# Substitutions in a nanobody against Paracoccus enoyl-CoA hydratase

The target is enoyl-CoA hydratase from Paracoccus.

Target sequence: MNRTRAGLMIAVLILAACRFPTDPDHTAQSVEGGTLKVGALTPLETTDRTAVERIAAAFDADLRIIENDPHRLFAMLEEGSVQIVAGNIPEDTPFKSSVALTDPIGDLRLSGETKQRVLAVKQGENAFLIRVNRALARSAHE

Starting nanobody, numbered sequentially along the chain: QVQLQESGGGLVQAGGSLRLSCAASGNIDGDYWSGWYRQAPGKEREFVAAINPDGRTSYADSVKGRFTISRDNAKNTVYLQMNSLKPEDTAVYYCASFWWDYWGQGTQVTVSS

Folding the sequences together gives this model.
């Protein structure tokens, strides 16, 4: 009886399907070939600007930068009005429990300390985050 | 390390005014936004106002037109001028820095009717 092998293959497929969580907002799909809206906490310095430009290019998207205060921008991130928040964000940001952070994109000199510079994306958009981090890692292809 | 210290809270009658201060100590390189939040007993902390180094401001709807945030970069101090105070403005007011590594201890504002 090969029902044990058939049951194992079905169980493996079910487990694999359950291990690929769907992004609730489908951010990667909405940005692909469209517009990447980036909330800027400050006029973007070269490191932040270069990072978001590379992400937009990886999605074949037009880049749109929206400047605002931190409270408004993180609210816009949560509601999906922007897909990324940028602008001198340290990896130990007090918003880290409310957002997902990218891999470090460089150093940040802040308050006399050197910290890791990151970008913020909406929590739960994990496929988007994976693609963002992949785009950031490919910066050496210039 | 940056430390933030609020001051200027107190008891005031409805319709009155208070001016809160938030003094920063230590090195504040790269500080672009500063702001005020408040928390009434049993409620979640809510946004009040924010200002960046260029002087751009943002306000919660509940305080717009009554509160004014300002900044003195030479003194590393942010101010919140609160006019036309109402009993619902009663809260602990906290200042926070844009770089997110510190919140102040808070200053109590009590508005009596």
């Amino acid at each position: 009886m090969n029902r044990t092998r058939a049951g194992l293959m079905i169980a493996v497929l079910i487990l694999a399907a359950c291990r690929f969580p769907t992004d609730p907002d489908h951010t990667a799909q909405s940005v692909e070939g469209g517009t990447l809206k980036v909330g800027a906490l400050t006029p973007l310095e070269t490191t932040d600007r270069t990072a978001v430009e590379r992400i937009a290019a990886a999605f074949d998207a037009d880049l749109r930068i929206i400047e605002n205060d931190p409270h408004r921008l993180f609210a816009m991130l949560e509601e999906g009005s922007v897909q990324i928040v940028a602008g001198n964000i340290p990896e130990d940001t007090p918003f880290k429990s409310s957002v997902a952070l990218t891999d470090p994109i460089g150093d940040l000199r802040l308050s006399g300390e050197t910290k890791q510079r990151v970008l913020a994306v909406k929590q739960g958009e994990n496929a988007f985050l994976i693609r963002v981090n992949r785009a950031l890692a490919r910066s050496a292809h210039e | 390390q940056v430390q933030l210290q609020e001051s200027g809270g107190g008891l005031v009658q409805a319709g009155g005014s208070l001016r809160l201060s938030c003094a920063a100590s230590g090195n504040i390189d790269g500080d672009y936004w500063s702001g005020w939040y408040r928390q009434a007993p049993g409620k979640e902390r809510e946004f009040v106002a924010a200002i960046n180094p260029d002087g751009r401001t943002s306000y919660a709807d509940s305080v717009k037109g009554r509160f004014t945030i300002s900044r003195d970069n030479a003194k590393n101090t942010v101010y919140l001028q609160m006019n036309s105070l109402k009993p619902e403005d009663t809260a602990v007011y906290y200042c926070a820095s844009f770089w997110w590594d510190y919140w102040g201890q808070g200053t109590q504002v009590t508005v009596s009717s």

All structures and binding changes here are computed predictions, not measurements.

Variant 1. Ile28Leu, in the binder's CDR1, leaves computed binding essentially unchanged. The starting design cannot be placed reliably on the target, and leucine, a hydrophobic isomer of isoleucine, finds no consistent partner there. The starting design remains the baseline.

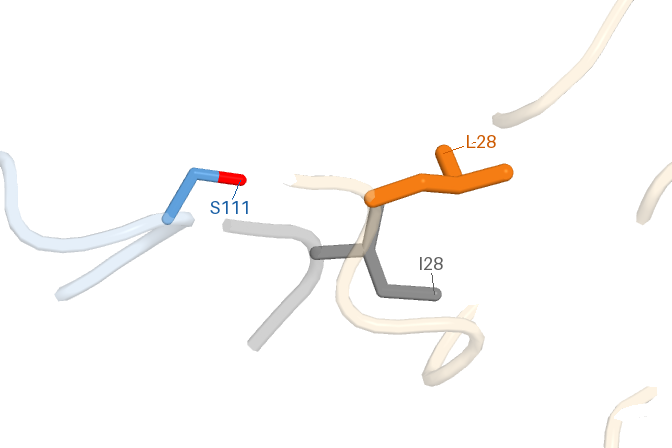
Ile28Leu is shown with target Ser111, with the old side chain in gray, the new one in orange and the target in blue. Here and below, any dashes link polar atoms that lie close in one sampled model; the discussion ignores those that don't recur across predictions.

Variant 2. Arg56Tyr, in CDR2, ranks lower than the baseline and is discarded. An aromatic ring replaces a flexible, positively charged side chain, but neither design has a dependable pose, so contacts cannot explain the decline.

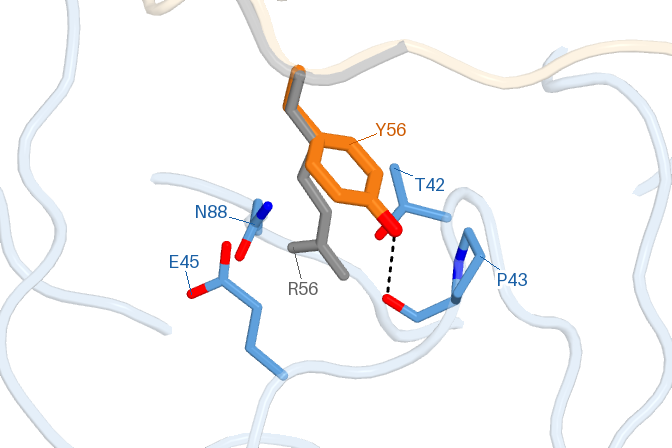
Arg56Tyr is shown with target Thr42, Pro43, Glu45 and Asn88, the old binder laid onto the new pose.

Variant 3. With Phe98Gln, in CDR3, the modelled interface improves. The binder, previously without a settled position, now has one in which Gln98 just grazes target Leu110. So light a contact hardly explains the gain, although a slimmer, polar side chain may let the loop sit more easily against the target. This variant becomes the baseline.

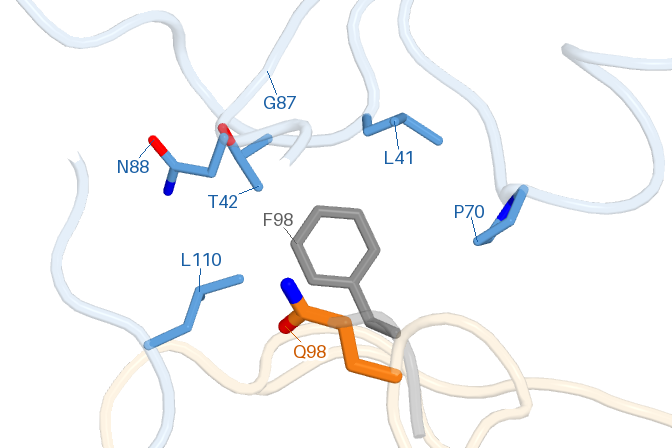
Phe98Gln appears with target Leu41, Thr42, Pro70, Gly87, Asn88 and Leu110.

Variant 4. Asp101Val, also in CDR3, lowers predicted affinity. Aspartate rests against target Pro94, whereas valine only brushes Pro90, Pro94, Leu110 and Lys115. CDR1 changes partners too: binder Tyr32 leaves target Thr42 and Pro43 for Leu110, and binder Asp29 trades its main-chain pairing with target Ser111 for hydrogen bonds to the backbone of Ser111 and Gly112. A branched hydrophobic residue here seems to shift how the binder sits. The baseline is unchanged.

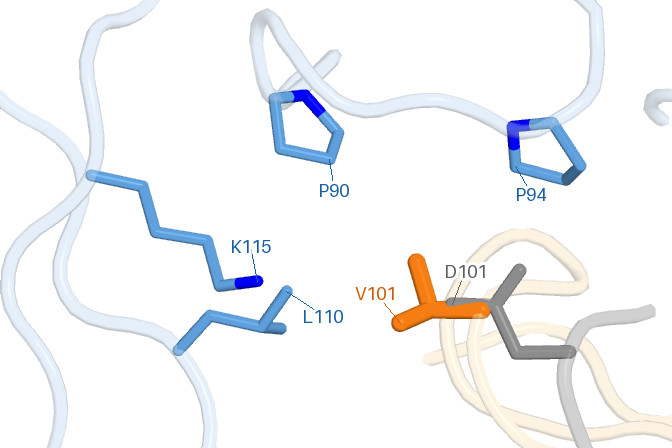
Asp101Val is drawn with target Pro90, Pro94, Leu110 and Lys115.

Variant 5. Ser58Arg, in CDR2, sends computed binding sharply down and is rejected. Serine hydrogen-bonds to target Asp69 and Arg72, while the variant has no reliable pose. Arginine is probably too long for this spot, and its charge may be repelled by Arg72.

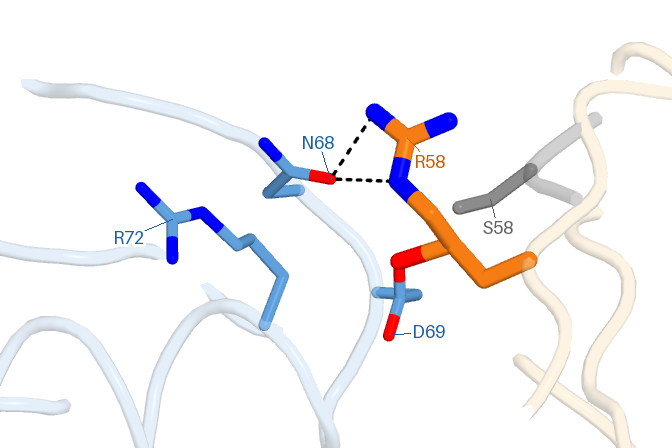
Ser58Arg is shown with target Asn68, Asp69 and Arg72.

Variant 6. Tyr32Phe/Ser58Arg ranks far below the baseline, and neither substitution is kept. Phenylalanine retains the ring that Tyr32 lays against target Thr42 and Pro43, yet no convincing complex is predicted. Ser58Arg alone is enough to cause a large drop, so the effect of removing the tyrosine hydroxyl remains unknown.

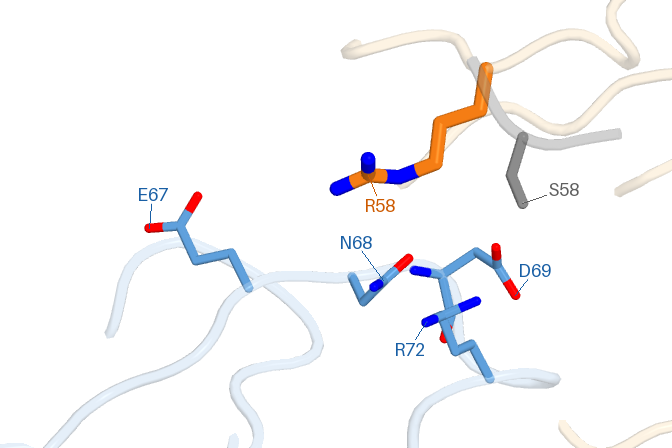
The Ser58Arg substitution of this pair appears with target Glu67, Asn68, Asp69 and Arg72.

Variant 7. Tyr32Ser is strongly disfavored by the calculation. With the ring that covers target Thr42 and Pro43 removed, the binder's placement becomes uncertain. Aromatic rings pack well against proline, and serine presumably offers too little surface to do the same, despite keeping a hydroxyl. Tyr32 stays.

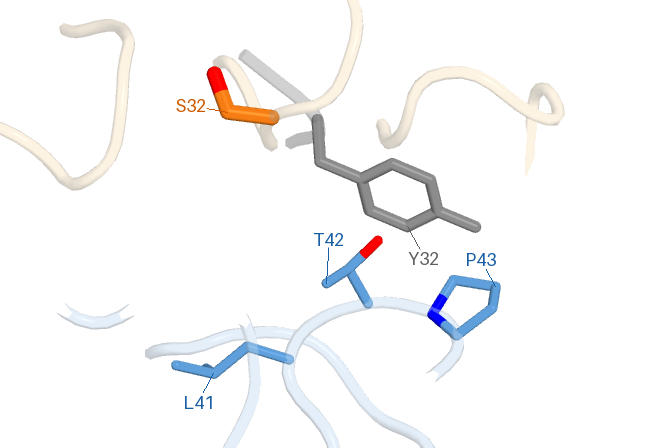
Tyr32Ser is drawn with target Leu41, Thr42 and Pro43.

Variant 8. Asp101Lys raises predicted affinity. Lysine preserves the packing against target Pro94 and adds a salt bridge to target Asp92, which apparently outweighs the nearby positive charge of target Lys115. Unlike valine, it combines a long aliphatic stem for packing with a charged tip. Lys101 joins Gln98 in the baseline.

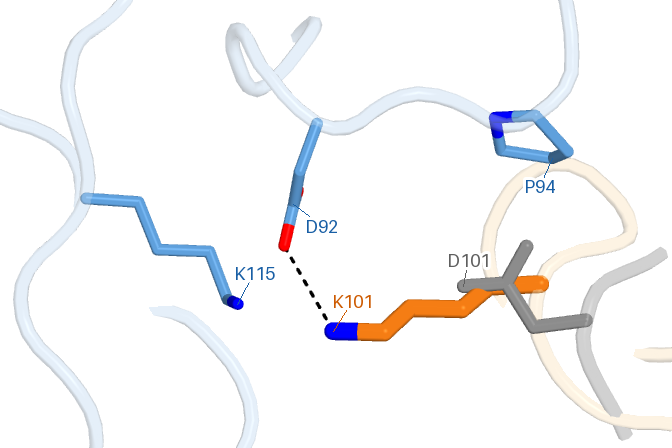
Asp101Lys is shown with target Asp92, Pro94 and Lys115.

Variant 9. With Ser58Trp, the modelled interface deteriorates severely, and the baseline stands. The pose in which serine bonds to target Asp69 and Arg72 gives way to no clear alternative. Because neutral tryptophan fares as badly as arginine, bulk is a likelier common cause than charge.

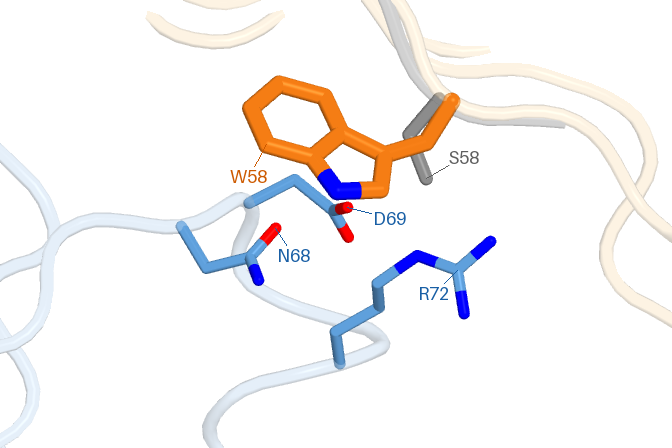
Ser58Trp is laid onto the earlier design's pose, with target Asn68, Asp69 and Arg72.

Variant 10. Asn27Tyr, in CDR1, makes predicted affinity fall steeply and is set aside. Asparagine lies against target Ser111 and hydrogen-bonds to it through the binder's backbone. Tyrosine could in principle keep that bond, but the variant lacks a trustworthy pose, suggesting that the larger ring disturbs the loop's approach.

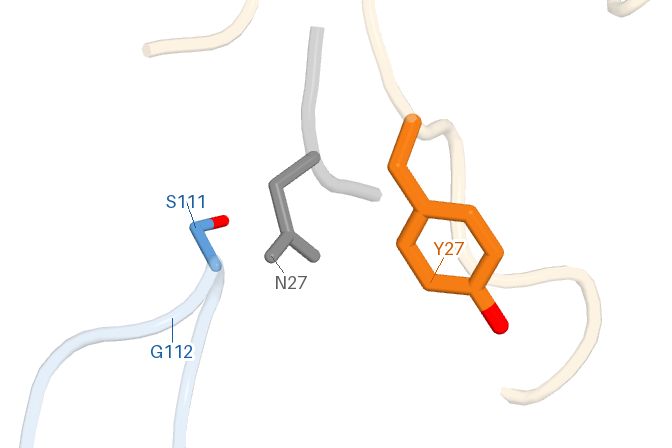
Asn27Tyr is laid onto the earlier design's pose, with target Ser111 and Gly112.

Variant 11. Asp29Glu/Trp99Phe ranks much lower and is not carried forward. In the baseline, Asp29 pairs backbone to backbone with target Ser111. Trp99 contacts target Leu41, Thr42, Pro70, Asn88 and Pro90, and hydrogen-bonds to the Asn88 backbone. Glutamate lengthens one side chain, while phenylalanine shrinks the other and removes its hydrogen-bond donor. The resulting pose is unreliable, and the loss cannot be assigned to either substitution alone.

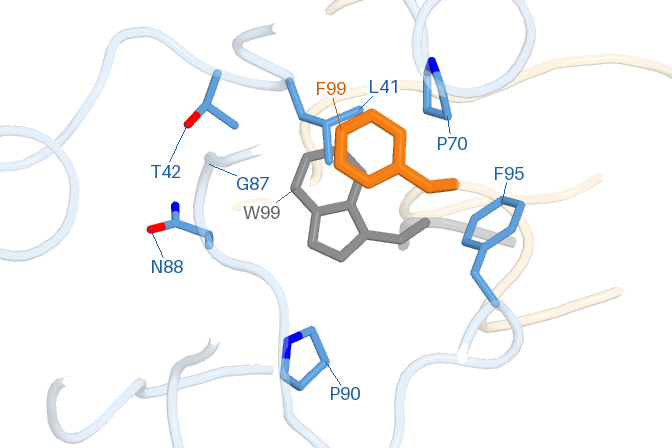
Trp99Phe is laid onto the earlier design's pose, with target residues including Leu41, Thr42, Pro70, Asn88 and Pro90.

Variant 12. With Ser58Asn, computed binding goes up. The hydrogen bonds at this position move from target Asp69 and Arg72 to Asn68 and Asp69, and binder Lys64 no longer sits near the similarly charged target Arg72. Either change may help. A compact amide can both donate and accept hydrogen bonds without the bulk of arginine or tryptophan. Asn58 enters the baseline.

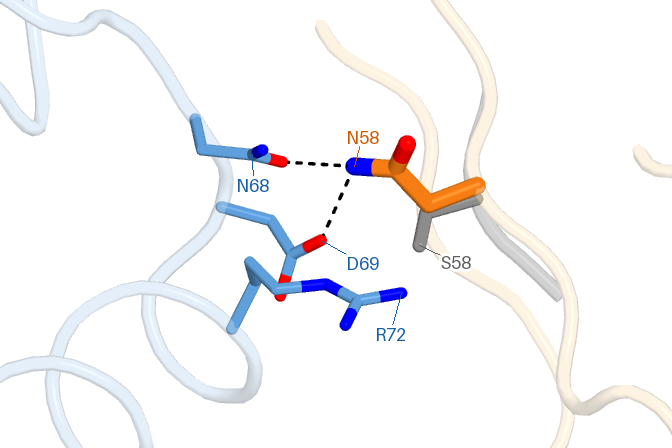
Ser58Asn appears with target Asn68, Asp69 and Arg72.

Variant 13. Tyr102Asp, at the end of CDR3, is heavily disfavored by the calculation, so tyrosine is retained. Its only contact is a glancing one with target Ser111, which does not explain why the variant loses its defined pose. The ring may support the loop's shape, or the added negative charge may be poorly tolerated.

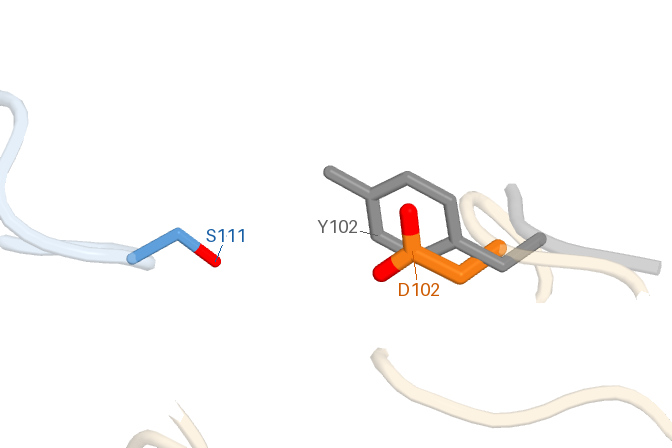
Tyr102Asp is drawn with target Ser111.

Variant 14. Asp31Gly/Trp99Glu ranks higher than the baseline. Neither aspartate nor glycine at position 31 touches the target consistently. Trp99, which in the current baseline rests on target Leu41, Thr42 and Asn88, gives way to a glutamate against Leu41 and Pro70. These contacts offer no clear reason for the gain, and neither substitution can be credited separately, but the indole is evidently dispensable in this combination. Both are carried forward.

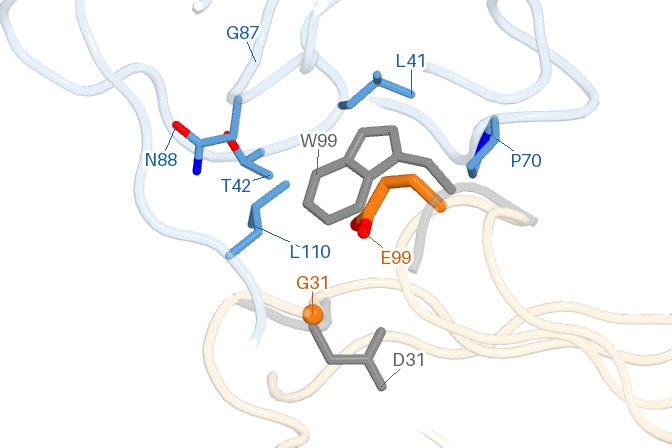
Asp31Gly/Trp99Glu is shown with target Leu41, Thr42, Pro70, Gly87, Asn88 and Leu110.

Variant 15. Ala50Leu, in CDR2, causes the modelled interface to deteriorate greatly. The alanine methyl group sits against target Asp69, whereas with leucine no dependable arrangement emerges. There is probably too little room for a larger side chain, and Ala50 stays.

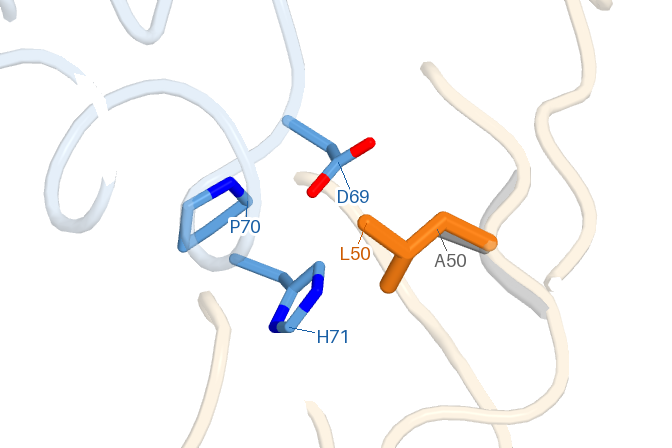
Ala50Leu is laid onto the earlier design's pose, with target Asp69, Pro70 and His71.

Variant 16. Asn58Trp brings a large fall in predicted affinity and is discarded. Asparagine hydrogen-bonds to target Asn68 and Asp69 and leans against Arg72, while tryptophan again leaves the binder's position unresolved. The same result in a different background supports the inference that this site needs a small polar residue.

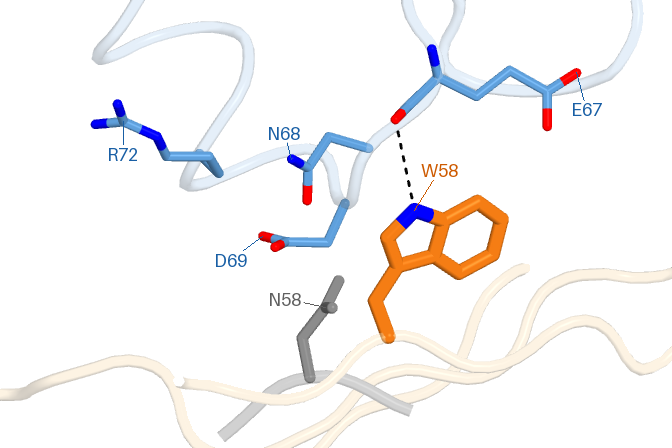
Asn58Trp appears with target Glu67, Asn68, Asp69 and Arg72.

Variant 17. Arg56Lys ranks about level with the baseline. Arginine donates a hydrogen bond to the backbone of target Glu67, while lysine only skims Glu67 and Asn68. That bond appears to matter little, at least when the positive charge is preserved. The baseline keeps Arg56.

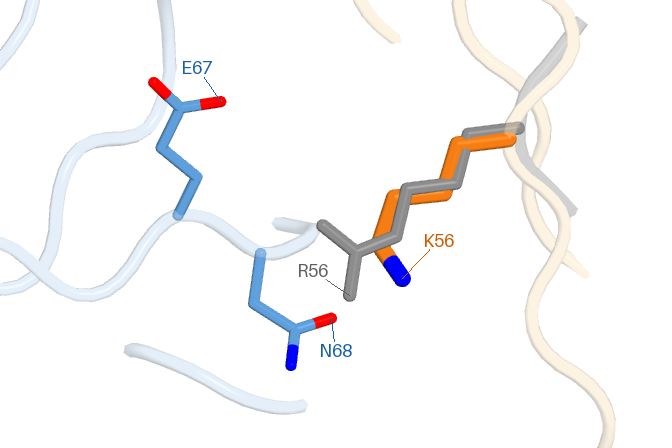
Arg56Lys is drawn with target Glu67 and Asn68.

The best design overall is variant 14, which carries Asp31Gly/Ser58Asn/Phe98Gln/Trp99Glu/Asp101Lys. It ranks far higher than the starting design, and its interface is predicted with confidence.

Final sequence: QVQLQESGGGLVQAGGSLRLSCAASGNIDGGYWSGWYRQAPGKEREFVAAINPDGRTNYADSVKGRFTISRDNAKNTVYLQMNSLKPEDTAVYYCASQEWKYWGQGTQVTVSS

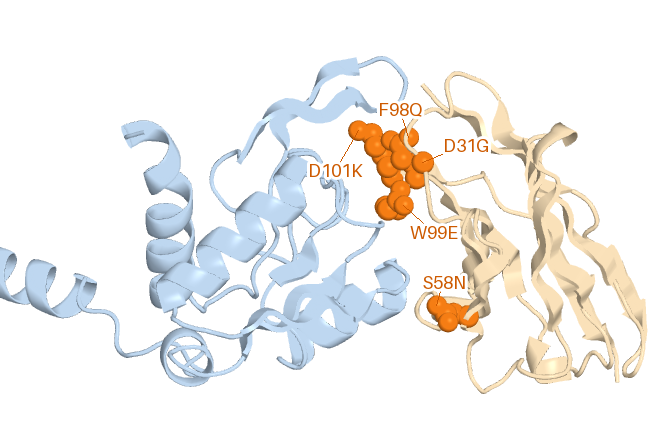
The whole final complex shows the target in pale blue and the binder in pale orange, with side chains that differ from the start as orange spheres.

Against the target stretch from Glu67 to Arg72, the predictions favor a close fit, with a small residue at binder position 50 and a compact hydrogen-bonding one at 58, where asparagine is the best of those tried. Binder aromatics also engage this stretch: Trp33 lies along Asn68 to Pro70, Tyr37 and Phe47 meet His71, and Trp100 contacts Pro70 and, beyond it, Phe95. None of these four is tested by substitution.

In CDR1, the predictions favor an aromatic ring at position 32 against target Thr42 and Pro43, with Asn27 and Asp29 holding target Ser111 through their backbones. In CDR3, they favor Gln98, which hydrogen-bonds to Ser111 in the final complex, and Lys101, which reaches target Asp92 while packing against Pro94. Glu99 is supported only in combination with Gly31.

The calculation argues against bulky side chains at binder positions 27, 50 and 58, serine at 32, valine at 101, aspartate at 102 and the pair Asp29Glu/Trp99Phe. Position 56 accepts arginine or lysine, while tyrosine there is disfavored in the starting background.